# Minibinder replacements against a Mangrovibacterium four helix bundle protein

The target was a four helix bundle protein from Mangrovibacterium.

Target sequence: MTTPDQINFRNEMKIRLRTFVLDLLKMTEQIPYSQESKTLKAQLIRSGSSVYANYRAACRARSRNEFFAKLSIVVEEADETEMWLDLLILSEISNNDQTKRLHNESLEILKIMATARKNSN

Starting binder sequence: MKLPPFNSSQRAELARLARLQRRFESSDDDDDDDPDDIDDALARLAEFEVSVLRFFLELMWEDDDAYDAVLAELERE

This is the structural model for those sequences.
Amino acid sequence: MTTPDQINFRNEMKIRLRTFVLDLLKMTEQIPYSQESKTLKAQLIRSGSSVYANYRAACRARSRNEFFAKLSIVVEEADETEMWLDLLILSEISNNDQTKRLHNESLEILKIMATARKNSN
Amino acid sequence: MKLPPFNSSQRAELARLARLQRRFESSDDDDDDDPDDIDDALARLAEFEVSVLRFFLELMWEDDDAYDAVLAELERE
Repeated sequence: MTTPDQINFRNEMKIRLRTFVLDLLKMTEQIPYSQESKTLKAQLIRSGSSVYANYRAACRARSRNEFFAKLSIVVEEADETEMWLDLLILSEISNNDQTKRLHNESLEILKIMATARKNSN
Repeated sequence: MKLPPFNSSQRAELARLARLQRRFESSDDDDDDDPDDIDDALARLAEFEVSVLRFFLELMWEDDDAYDAVLAELERE
């Protein structure tokens, strides 16, 4: 069922997600401390890390049903990651070009994962 | 991949998360609590131990042998 093109896509996606999460860590490091920023940063880092970790697990799935279930977790965490980035920007806690780039990337990741889940059904 | 000089609490958290992730990657997605337990572990690291979380994110890039070697070193007590 898994083709060479799917394997290449998944490997490229793993690299992209790893880069994304590491960039989230770098961006959040620059946000000044406050009670609000502490909470938003922690939630964003958690959900972004979950996207990467769960996607890696989904790629090891041994059945279509297992892949769909694990990828559904990825979609949920990607959606939450987009929300936290949106809130950072709207709250002006972090609304620079780096944060906006990461928000745009989160929207692309969400779209890609939702499409992959739909196609795995 | 070389384990940083983490203290015993940091090593325990890393070992727990690495073990949970490995188990989740190798099993069916059923009613097991592994995804919720992983999420809780990530939440703690994201709030209190970002350096441990960063190492874990890099560890997941390694092949299974390197990953298992680090986990074995963490559990060598």

All structures and effects on binding described here were predicted by computation, not measured.

## F24S, D29A and A43L

In the starting binder, the first reference, F24 (helix 1) lay against target A57 and K70, loop residue D29 against target A69, and A43 (helix 2) against target R46. The candidate scored level with the reference and was not kept. S24 retained only a backbone hydrogen bond to target K70, A29 lost contact, and L43 additionally reached target A42 and Q43. Gains and losses may have cancelled.

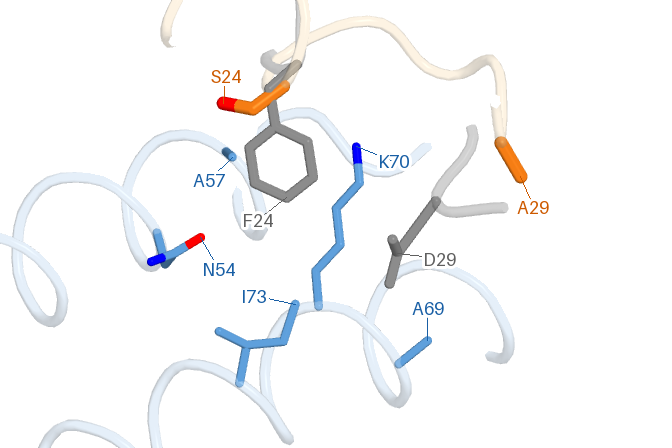
F24S and D29A near target A57, A69 and K70, with old side chains gray, new ones orange and target residues blue. Only one of the repeated predictions is pictured each time, with dashes for its possible hydrogen bonds; the text counts only contacts that most of the models share.

## W61A

Binder W61, in helix 3, rested on target K14, I15 and R18. Replacement with alanine strengthened predicted binding, and the candidate became the reference. A61 touched only target R18, while binder V50 gained contact with target L25. Removing the bulky ring may have let the helix settle better.

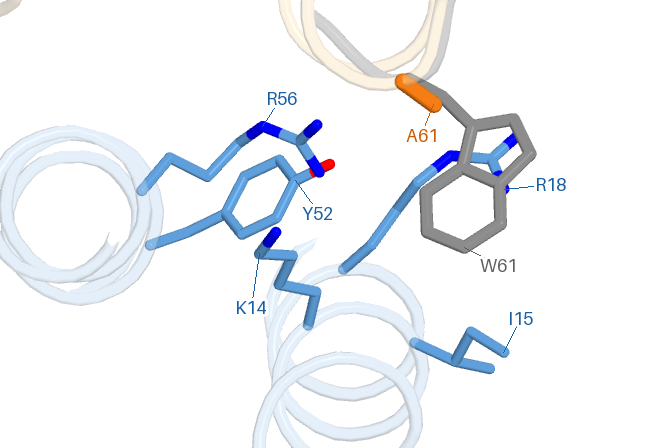
W61A beside target K14, I15 and R18.

## D28K, E47Q and E58I

Binder loop residue D28 sat near the like-charged target E66, E47 (helix 2) grazed target K38 and A42, and E58 (helix 3) grazed target R18. The candidate ranked lower and was dropped. K28 and Q47 made only marginal contacts, and I58 made no steady ones. Removing acidic residues may have reduced attraction to this arginine-rich site.

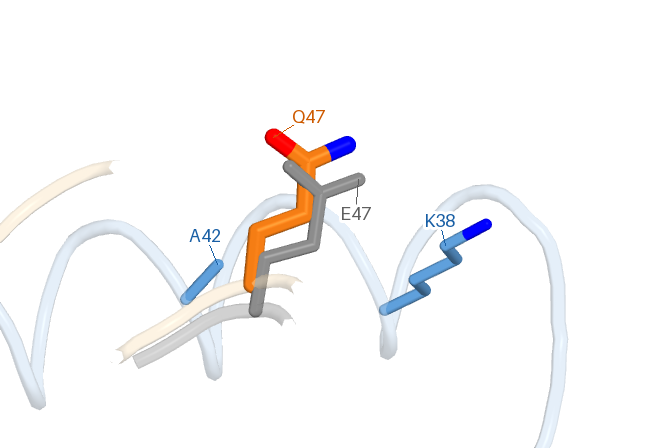
E47Q near target K38 and A42.

## S8P and D63P

Neither binder S8 (helix 1) nor D63 (a loop) contacted the target consistently. The replacements brought a predicted gain and were carried forward. The prolines also lacked steady contacts, although binder D39 regained a hydrogen bond to target S50 seen in the starting design. Proline can stiffen a backbone, but the contacts did not clearly explain the result.

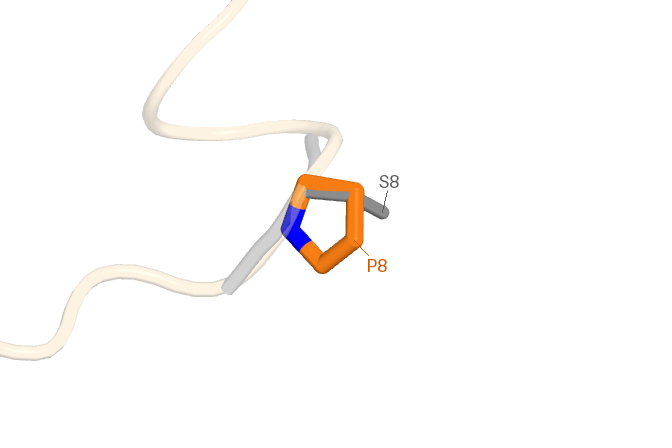
S8P, with no target residue close enough to be drawn.

## L42Y, A43Q and E47Y

Along binder helix 2, L42 lay on target S49 and S50, A43 met target R46, and E47 brushed target K38 and A42. The candidate scored far below the reference. Y42 shifted from target S50 to A53, displacing binder Q21 from that packing contact, and the D39 hydrogen bond disappeared. Q43 still met target R46, and Y47 pressed on target K38 and A42. Crowding by Y42 was plausible but was not tested alone.

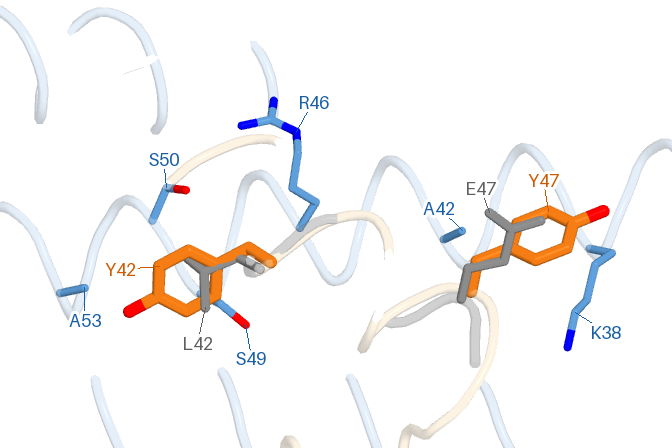
L42Y and E47Y with target K38, A42, S49, S50 and A53.

## S26R and D28P

Binder S26, ending helix 1, made a backbone hydrogen bond to target R62, and D28 lay near target E66. Predicted binding was essentially unchanged, so the reference stood. R26 lost the bond, and P28 only skimmed target E66. Relief of charge repulsion may have offset that loss.

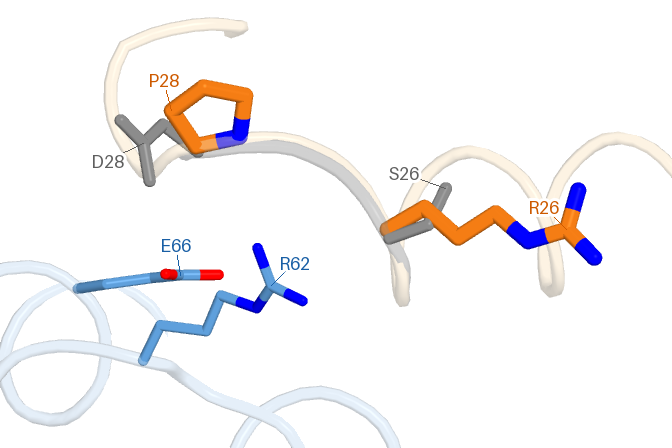
S26R and D28P near target R62 and E66.

## F24Y, D29G, D30A and L57V

Binder F24 rested on target A57 and K70, and L57 (helix 3) on target V21 and Y52; loop residues D29 and D30 had no steady partner in this reference. The modelled interaction got stronger, and all four replacements were kept. Y24 added packing and a hydrogen bond with target N54, V57 added target L22, and binder L53 reached target L25 and I45. G29 grazed the target, while A30 stayed free. The tyrosine hydroxyl and a closer fit of helix 3 may both have helped.

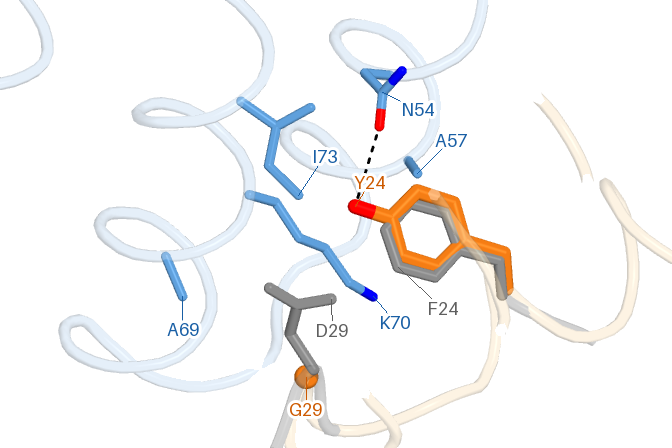
F24Y and D29G with target N54, A57, A69 and K70.

## Y24D and S26W

Binder Y24 contacted target N54, A57 and K70, while S26 hydrogen-bonded to target R62. The candidate ranked below the reference. D24 traded the tyrosine's contacts for a salt bridge to target R62, W26 found no stable partner, and binder Q21 and E25 lost packing. The salt bridge apparently could not compensate for a less well seated helix 1.

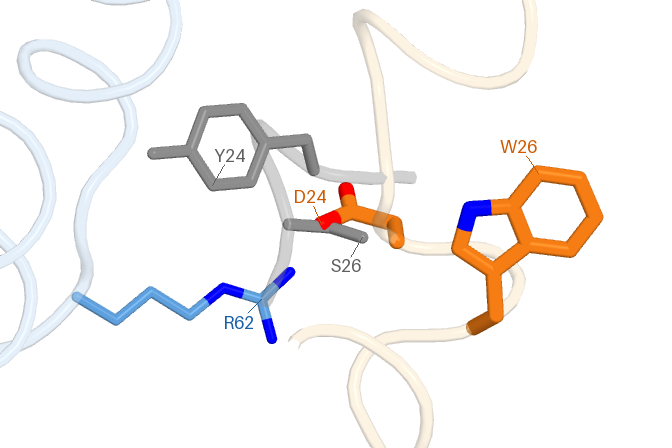
Y24D and S26W near target R62, with the old binder laid onto the new pose.

## E25G

Binder E25, in helix 1, lay against target A57 and R60 and formed a salt bridge with the latter. Glycine produced a predicted loss and was not retained. G25 made only glancing contacts, and binder S26 and S27 lost backbone hydrogen bonds to target R62 and K70, respectively. The glutamate probably both paired with the arginine and steadied the end of the helix.

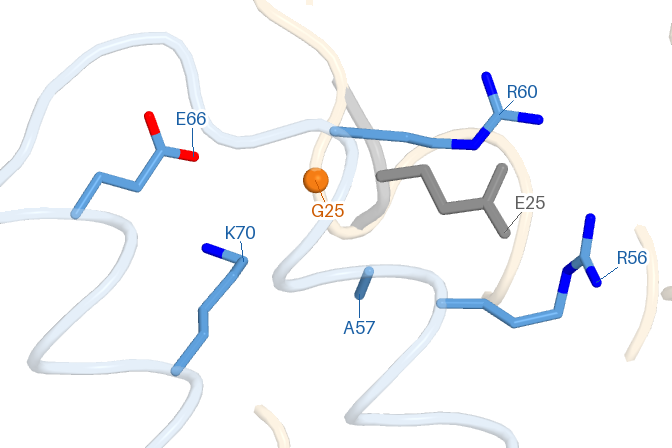
E25G near target A57, R60 and K70.

## P35V, L53S and M60L

Binder P35 (helix 2) touched target I73; in helix 3, L53 touched target L25 and I45, and M60 touched target Y52, A53 and R56. The candidate scored above the reference and replaced it. V35 kept target I73, S53 kept only L25, and L60 stopped packing against target R56 but kept a backbone hydrogen bond to it. Binder A30 newly settled onto target A69, K70 and I73, perhaps because removing proline freed the loop, although no replacement was isolated.

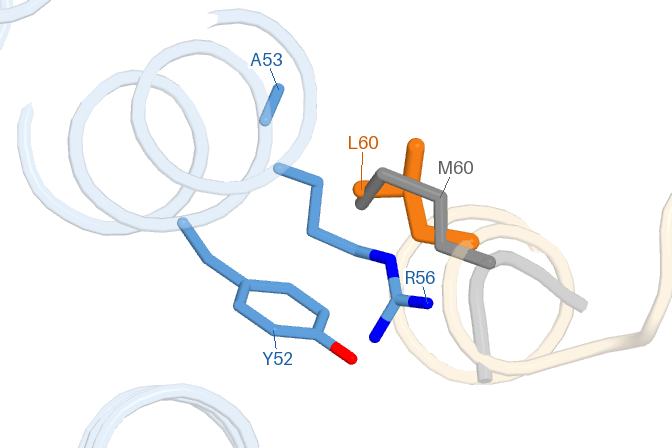
M60L against target Y52, A53 and R56.

## Q21M, Y24Q, L42M and A43L

Binder Q21 (helix 1) hydrogen-bonded to the backbone of target A53, and Y24 lay on target A57 and K70. Binder L42 and A43 covered target S49, S50 and R46. Predicted binding was weaker, and the reference stayed. M21 lost its hydrogen bond, while Q24 kept the tyrosine's hydrogen bonds without its packing. These losses probably outweighed the wider contacts of M42 and L43.

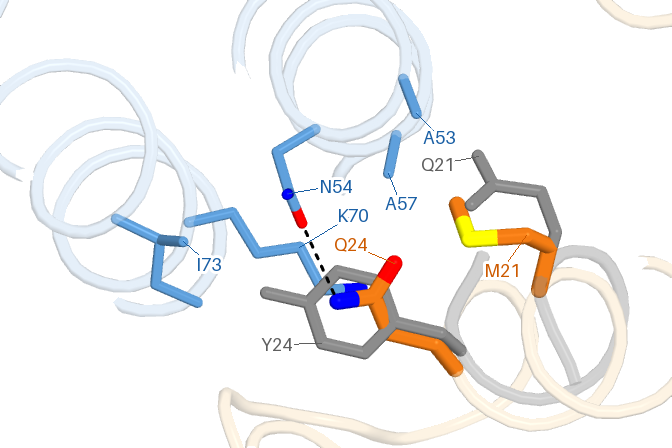
Y24Q and Q21M with target A53, N54, A57 and K70.

## L42K, A43R and L60V

Binder L42 sat on target S49 and S50, A43 on target R46, and L60 on target Y52 and A53. The predicted loss was large, and the candidate was discarded. K42 hydrogen-bonded to target S50 and N54, R43 met target R46, and V60 added packing with target R56, but binder A30 lost its contacts. Placing positive charges near target R46 was a likely cost.

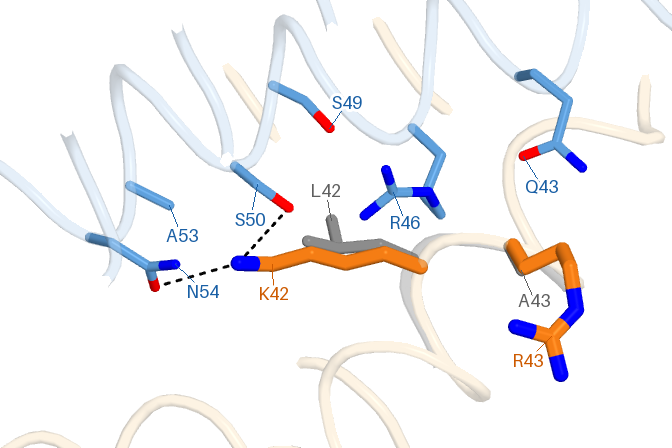
L42K and A43R near target R46, S49, S50 and N54.

## A30I, L42Q, A46L and A61Q

Binder A30 touched target A69, K70 and I73, and L42 touched target S49 and S50. Binder A46 (helix 2) nestled among target A42, I45 and R46, and A61 met target R18. The candidate ranked far lower and was set aside. Q42 exchanged packing for a hydrogen bond to target S50, I30 lost target I73, L46 kept the same partners, and Q61 hydrogen-bonded to target R18. Polarity at binder position 42 or bulk at 46 may have been responsible.

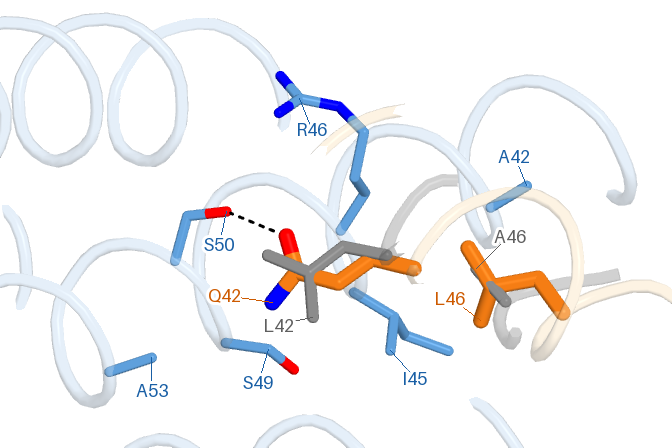
A46L and L42Q with target A42, I45, R46, S49 and S50.

## D64H

Binder D64, in helix 4, formed a salt bridge with target R60. The candidate ranked about the same and was not adopted. H64 hydrogen-bonded to and leaned on the same arginine, which apparently substituted for the charge pair.

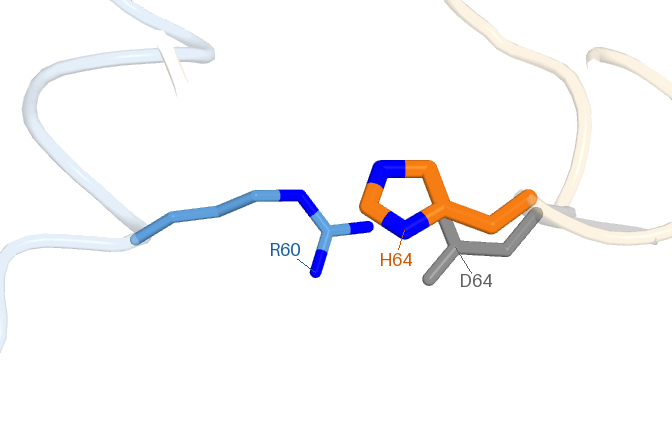
D64H beside target R60.

## A30V

Binder loop residue A30 lay against target A69, K70 and I73. The modelled interaction hardly changed, so alanine remained. V30 kept those partners, but binder V35 lost target I73, suggesting that the added bulk merely redistributed packing.

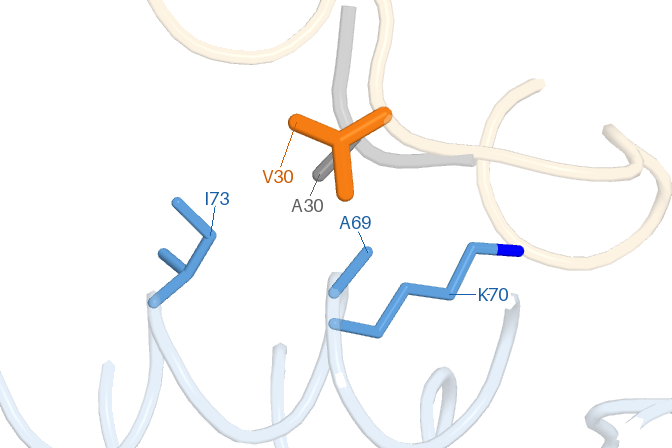
A30V against target A69, K70 and I73.

## Y24R, D28E and A46E

Binder Y24 engaged target N54, A57 and K70, D28 grazed target R62 and E66, and A46 fitted against target A42, I45 and R46. Predicted binding was far weaker, and the reference was retained. R24 kept the hydrogen bonds but lost packing with target K70, E28 remained peripheral, and E46 had no steady contact. A charged side chain may have suited position 46 poorly, though R24 could also have contributed.

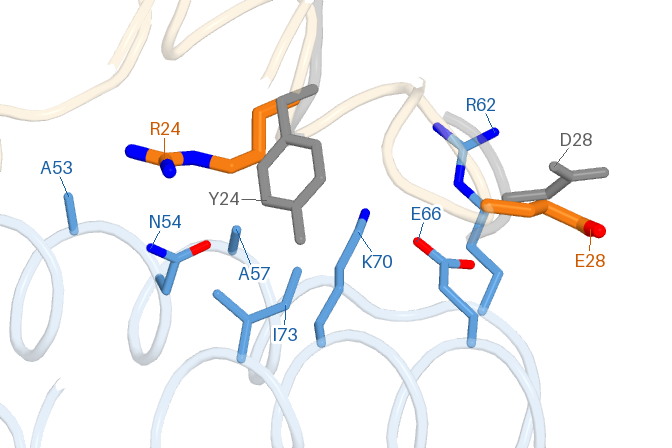
Y24R and D28E near target N54, A57, E66 and K70.

## The final design

The best design carried S8P, F24Y, D29G, D30A, P35V, L53S, L57V, M60L, W61A and D63P. It ranked far higher than the start, and its interface was predicted with confidence.

Final binder sequence: MKLPPFNPSQRAELARLARLQRRYESSDGADDDDVDDIDDALARLAEFEVSVSRFFVELLAEPDDAYDAVLAELERE

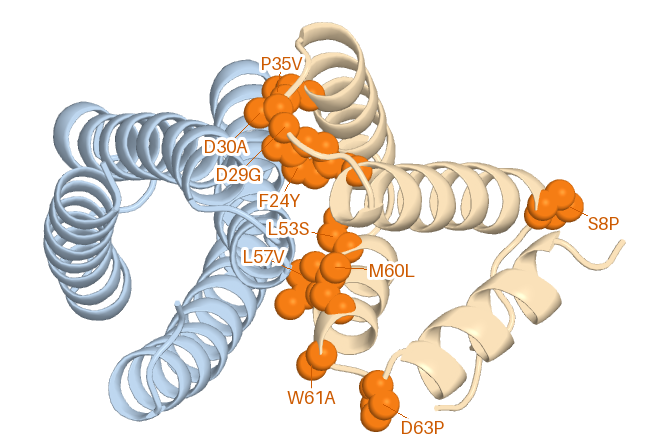
The final complex, with the target pale blue, the binder pale orange and side chains that differ from the start as orange spheres.

## What the predictions favored

In binder helix 1, the predictions favored glutamine at 21 for the backbone of target A53, an aromatic ring at 24 (tyrosine also reached target N54), and glutamate at 25 facing target R60. Small nonpolar residues at 30 and 35 suited the patch around target I73. In helix 2, the favored design paired D39 with target R46, laid leucine 42 over target S49 and S50, and kept alanine at 43 and 46. In helix 3, it used moderate aliphatic side chains at 57 and 60 around target Y52, and alanine at 61. Either aspartate or histidine at 64 served target R60.

Single replacements argued against tryptophan at 61 and glycine at 25. Combined replacements argued, less specifically, against losing the ring at 24, aromatic or polar residues at 42, positive charge near target R46, bulk or charge at 46, and removing acidic residues that face this basic surface.